The target is an acetyltransferase (GNAT) domain-containing protein from Clostridia: MKIIEKKISVKEYNELTQQVGWGQREESIVDEALDNTFYSVCAYENNQLVGYGRLIGDRTIFLYVQDIMVIPSCQYKGVGTQIMNAIICKILSVKQKSPTLRVYLGASKDREGFYKRFGFTTRLQAGLGAGMIFLKNHEINECLLILRDGPDYQNSLINERMLWV

The starting binder is an 80-residue minibinder: MQTERELDDNNILTVRLYDVTDKGKTLLSEEPFDQNTEEGRLQQMAYIIAVQAGELMPGYNVTGEVVDGEIVITKVPKKQ

In silico complex, binder last:
Amino acid sequence: MKIIEKKISVKEYNELTQQVGWGQREESIVDEALDNTFYSVCAYENNQLVGYGRLIGDRTIFLYVQDIMVIPSCQYKGVGTQIMNAIICKILSVKQKSPTLRVYLGASKDREGFYKRFGFTTRLQAGLGAGMIFLKNHEINECLLILRDGPDYQNSLINERMLWV
Amino acid sequence: MQTERELDDNNILTVRLYDVTDKGKTLLSEEPFDQNTEEGRLQQMAYIIAVQAGELMPGYNVTGEVVDGEIVITKVPKKQ
């Protein structure tokens, strides 16, 4: 098994996301995402691409661990551990120059135990508020309706609470 | 500069450091680290962190130590 610091191709990225059950994205969208990647590694077994992982963010204050992928046939063979070791070493190298760096991830369901081995903890266990996710099919139209009513809408304490979240 | 990592069947991680230019890729160093031991894992992390931070110098090795839950990296001269 080899772990190589390199940019993945659009085709390789979509092939990996398909194999791990995430589907594929339009190539121009993937290309832009990969162009905005701070750090990434590709994992190989017998010269075949079997895994990937990346860091995105501003490089000094905020980084996000994203797209930790291992193809199903290579799972539980230490590939994910080696990808994460590369990611953690990069994080720690950045923290030497930027000690206030914050590093986040969103673990897939039931994968929190894997990431805890590398020093991650949930925000709730750290005594912080939960992570938040923006969903397409959530109440976006309600938010737009509230903004349309304007600042003189005085009969809605609920609207004031939404503005201050 | 580019790093490569190769894990063998004995759980020995070889870290290769390359200089990458328009003319090609040149091997600068190759260091083995035993992943079966806490010491081997620690020294591997110290080595790679130092390389990626731009703190590995010719004629020097690094050593890692855990102090209060943090990896502290020290530069040591290579033996003559």

The site combines the target's N-terminal strand, Met1 to Glu5, with nearby Tyr39 and a helix face running from Gln82 to Lys97. The binder's first strand pairs with the target strand, while its first helix lies against the target helix. All structures and binding effects here are model predictions, and experiments might show otherwise.

The first candidate carries E6Y, at a binder strand position where glutamate rests against target Lys2. Honestly, the mutant looks like a wash in the prediction. Tyr6 rests against the same lysine, suggesting that a ring can stand in for the acid here. The starting design remains the parent sequence.

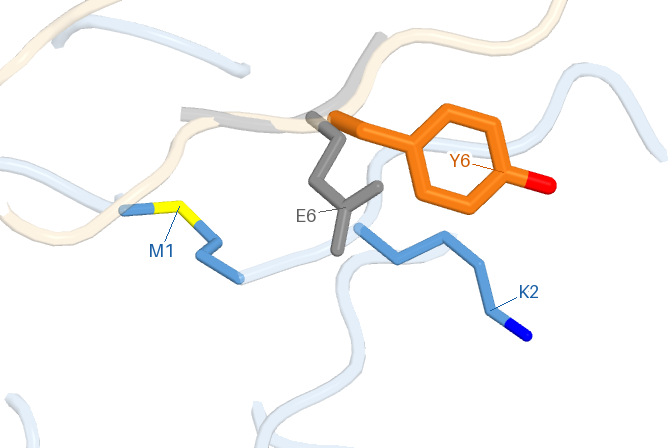
E6Y beside target Met1 and Lys2, with the old side chain gray, the new one orange and target residues blue. Throughout, dashed lines are the polar contacts of just the one model drawn; the text goes by what most predictions agree on, which may be fewer bonds.

Q52M/A53W alters the binder helix, where Gln52 hydrogen-bonds to target Glu5, Tyr39 and the Lys90 backbone, and Ala53 touches target Ser93. With these mutations, the complex is expected to be far less stable, and no reliable pose emerges. Methionine cannot reproduce the amide's hydrogen bonds and tryptophan may be too large, so either could be responsible.

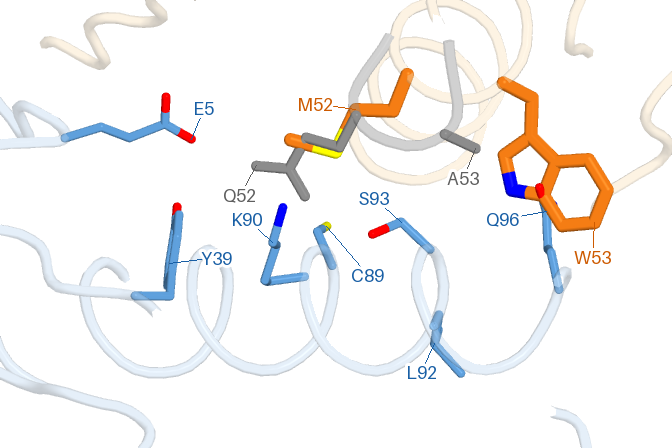
Q52M/A53W laid onto the parent pose, near target Glu5, Tyr39, Lys90 and Ser93.

E6F/Q44L replaces the binder glutamate beside target Lys2 and the helix glutamine that hydrogen-bonds to target Asn85. The predicted interaction is severely undermined, leaving the binder's placement uncertain. Since position 6 tolerates tyrosine, suspicion falls on the lost Gln44 amide, although neither mutation is tested alone.

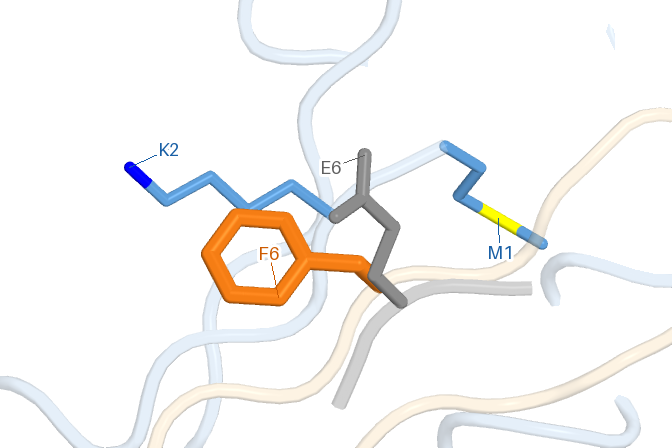
E6F beside target Met1 and Lys2.

R5A shortens a binder strand residue that pairs with the backbone of target Ile3, leans on Ile3 and Ala86, and hydrogen-bonds to Asn85. Predicted affinity falls sharply below that of the parent sequence, with no convincing docked arrangement. Alanine could still pair through its backbone, so the loss probably reflects the missing side chain, which bridges the target's strand and helix.

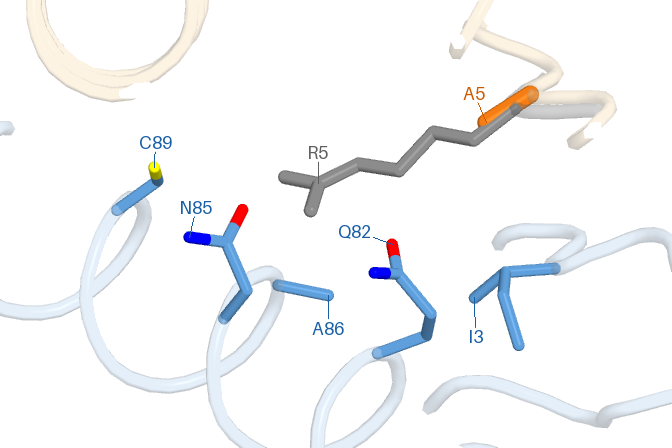
R5A laid onto the parent pose, facing target Ile3, Asn85 and Ala86.

In Q2M/E4M, the binder gives up Gln2, hydrogen-bonded to the backbone of target Glu5, and Glu4, which lies against target Ile4. Modelled binding improves, and this becomes the parent sequence. Met2 now lies against Glu5 and Met4 against Ile4, plausibly a better partner for methionine than for a charged group. Farther off, binder Ala53 and Met57 reach target Gln96, and Leu56 reaches Val94, while binder Arg5 and Leu7 lose some contacts. The two mutations share the credit.

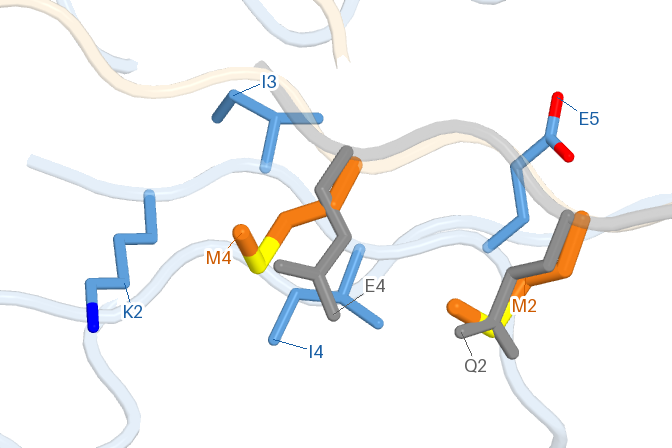
Q2M/E4M along target Lys2, Ile3, Ile4 and Glu5.

L13I/Q44F changes Leu13, on the binder's second strand, which only grazes target Gln82, and Gln44, now in marginal contact with target Asn85 and Cys89. The mutant looks like a long step backward computationally, yielding no trustworthy pose. Such light contacts do not explain the result, though this is another setback involving a nonpolar residue at position 44.

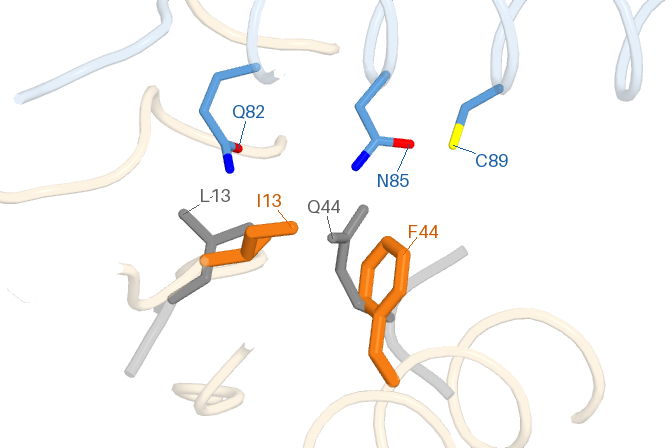
L13I/Q44F laid onto the parent pose, near target Gln82, Asn85 and Cys89.

T3I replaces a binder threonine that engages target Glu5 through both backbone and side-chain hydrogen bonds. Assuming the binder acquires it, the complex is predicted to be less stable. Binder Ile3 keeps the backbone bonds but has no hydroxyl to offer, a likely cause of the decline. The binder helix also loses its recent contacts with target Val94 and Gln96, although Arg5 and Leu7 recover theirs.

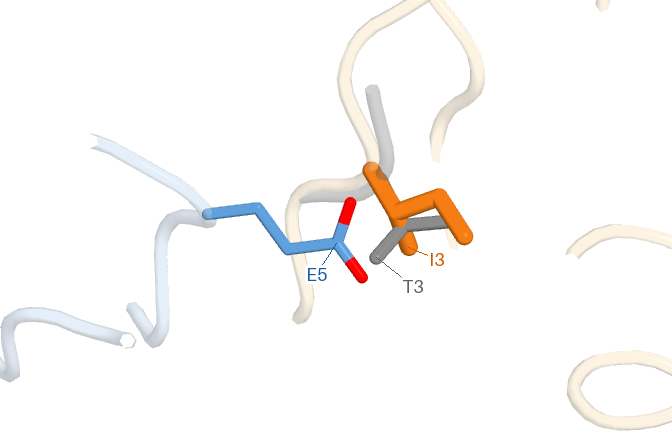
T3I against target Glu5.

E6M/L56F changes the binder residues touching target Lys2 and Val94, respectively. These mutations weaken the computed interaction. Met6 still meets Lys2, and Phe56 spreads across target Phe38, Lys90, Ser93, Val94 and Lys97, but binder Lys75 loses a hydrogen bond to the backbone of target Gln96. The ring may be displacing its neighbors; whichever mutation is responsible, broader contact does not guarantee a better design.

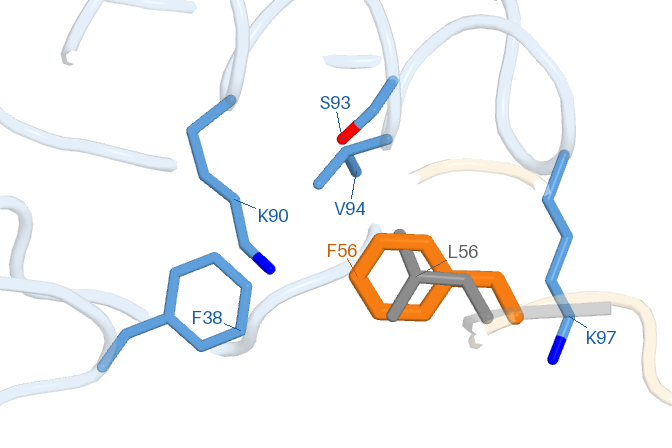
L56F among target Phe38, Lys90, Ser93, Val94 and Lys97.

R5W/M45Q replaces binder Arg5, which here pairs with target Ile3 and touches Ala86, and helix residue Met45, which lies on target Cys89. Predicted affinity rises, and the candidate becomes the parent sequence. Trp5 preserves the backbone pairing and covers both Ile3 and Ala86, while Gln45 stays on Cys89. Binder Leu56 gains target Ser93, and Gln52 loses its bond to the Lys90 backbone. The indole plausibly fills the nonpolar space between strand and helix better, but Gln45 may also contribute.

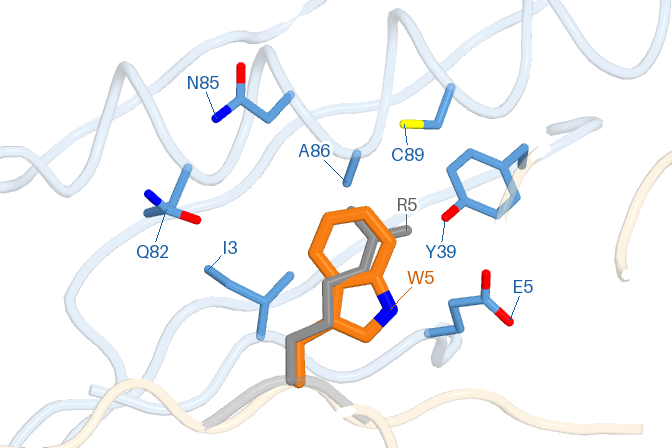
R5W amid target Ile3, Gln82, Asn85, Ala86 and Cys89.

I48V trims a methyl group from another binder helix residue lying on target Cys89. Binding improves in the model, so this mutation joins the parent sequence. Val48 keeps the same contact, which leaves the gain unexplained, though a smaller side chain might let the helices settle together more comfortably.

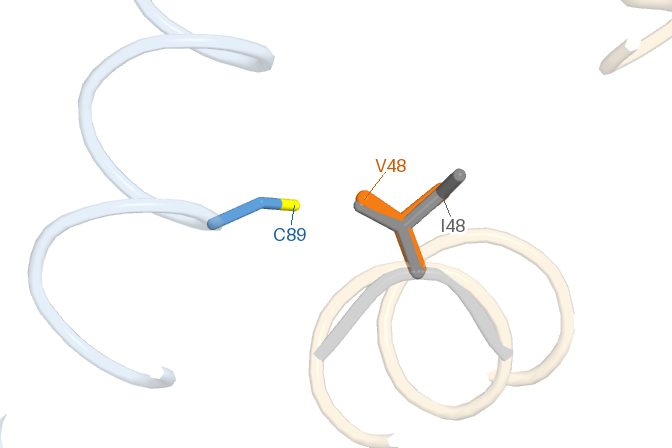
I48V against target Cys89.

M2R/T3I alters both binder residues that meet target Glu5, the methionine by packing and the threonine also by hydrogen bonding. Honestly, the prediction looks like a major step backward, with no dependable pose. Losing the hydroxyl was already unfavorable, and arginine, despite its charge complementing Glu5, may be repelled by target Lys6 and Lys7.

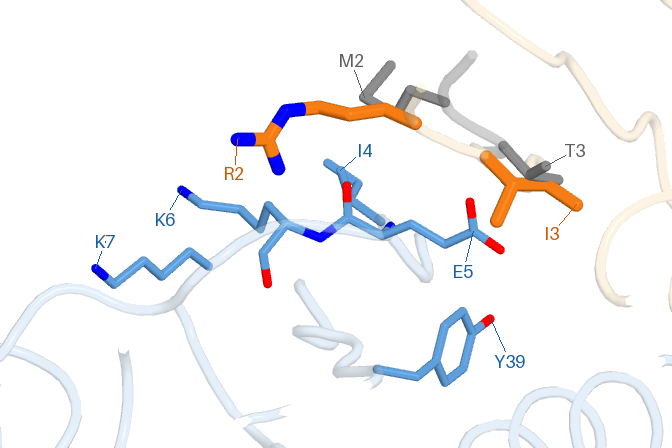
M2R/T3I laid onto the parent pose, near target Glu5, Lys6 and Lys7.

M2R/E6Y keeps Thr3 but replaces the binder residues resting on target Glu5 and Lys2. The resulting complex is expected to be much less stable, and the model cannot place the binder with confidence. Because E6Y was neutral in the starting design, Arg2 is the likelier cause, although together the mutations also make the strand more positive opposite a lysine-rich partner.

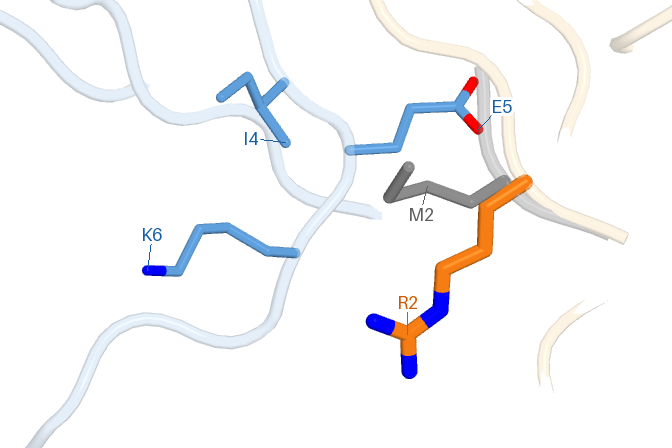
M2R laid onto the parent pose, near target Ile4, Glu5 and Lys6.

M4E/E6Y restores the original glutamate in place of the methionine on target Ile4 and changes the binder residue on target Lys2. The modelled interaction is badly undermined. Both new side chains keep those partners, and binder Leu7 gains target Met1, but the binder helix loses contacts at target Ser93, Val94 and Gln96. A carboxylate probably suits Ile4 poorly, which would agree with the earlier gain from Q2M/E4M.

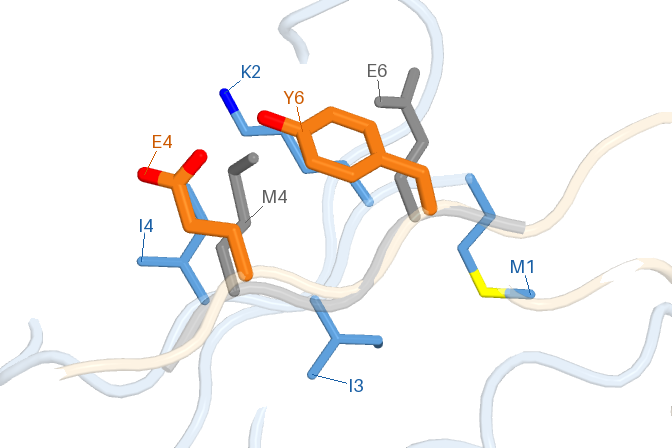
M4E/E6Y along target Met1, Lys2, Ile3 and Ile4.

T3I/E6Y replaces the binder threonine bonded to target Glu5 and the glutamate beside target Lys2. Computed affinity drops far below that of the parent sequence, and no credible pose is found. The missing hydroxyl probably contributes, but the loss exceeds that from T3I alone, so Tyr6 may not be harmless in this background.

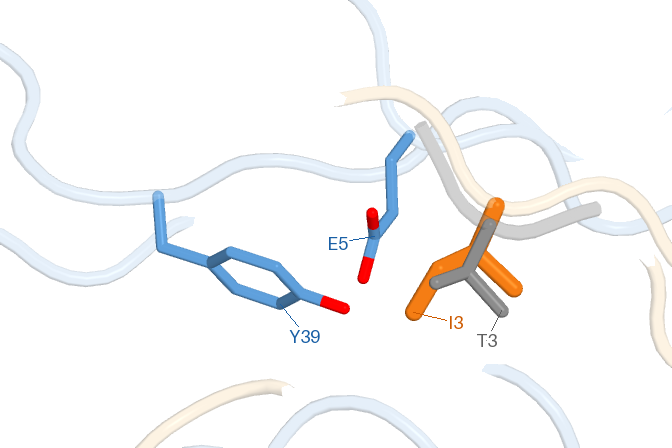
T3I laid onto the parent pose, near target Glu5 and Tyr39.

T3I/M4E changes adjacent binder residues that hold target Glu5 and Ile4. Predicted binding deteriorates steeply. Binder Ile3 loses both the side-chain hydrogen bond and the backbone pairing with Glu5, and binder Glu4 only brushes the target strand. New contacts with target Met1, Tyr39 and Gln82 accompany losses at Ser93 and Gln96, suggesting that a loosened strand shifts the whole binder.

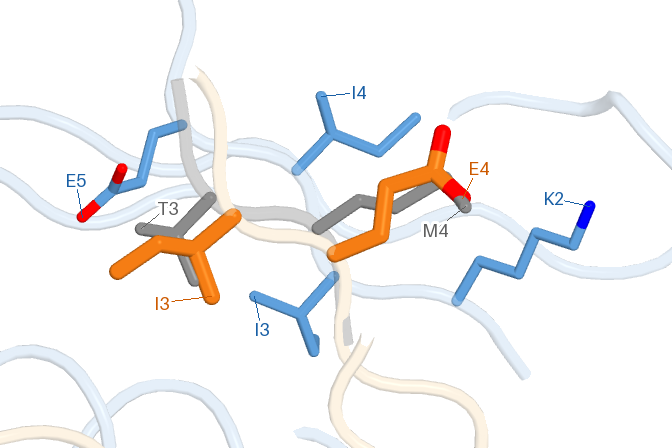
T3I/M4E along target Lys2, Ile3, Ile4 and Glu5.

W5F/L7Y replaces binder Trp5, which in the parent sequence spans target Ile3, Asn85, Ala86 and Cys89, and Leu7, which pairs with target Met1 and touches Gln82. The mutant looks about even in the prediction, and the parent sequence stands. Phe5 covers only Ile3 and Ala86, while Tyr7 keeps the leucine's contacts and adds a hydrogen bond to Asn85, as binder Gln45 loses its own. These gains and losses may cancel.

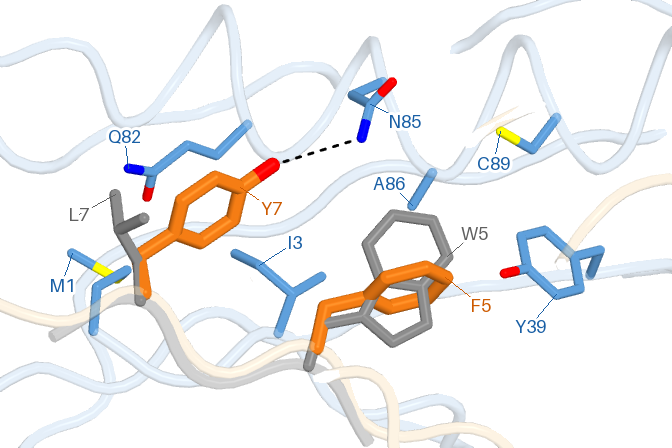
W5F/L7Y near target Met1, Ile3, Gln82, Asn85 and Ala86.

The best design carries Q2M/E4M/R5W/M45Q/I48V and is predicted to bind far better than the starting one, with a confidently modelled interface: MMTMWELDDNNILTVRLYDVTDKGKTLLSEEPFDQNTEEGRLQQQAYVIAVQAGELMPGYNVTGEVVDGEIVITKVPKKQ

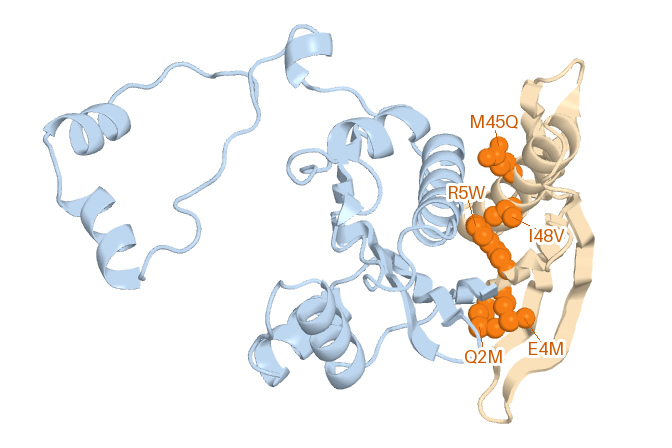
The final complex, with the target pale blue, the binder pale orange and the mutated side chains as orange spheres.

The predictions favor a binder strand that pairs with target Met1, Ile3 and Glu5. Binder position 3 prefers threonine, whose hydroxyl engages Glu5, and position 5 needs a large side chain, with tryptophan covering the space between target Ile3 and the helix. Methionines at binder positions 2 and 4 are favored as a pair.

On the binder helix, the predictions favor compact nonpolar residues, Val48, Ile49, Ala53 and Leu56, along the target face from Cys89 to Gln96. Glutamines flank them, at 44 and 45 for target Asn85 and at 52 for target Glu5. Isoleucine at 3 and alanine at 5 are best avoided. On the weaker evidence of paired mutations, so are arginine at 2, glutamate at 4, nonpolar replacements at 44 or 52, and bulky rings at 53 or 56.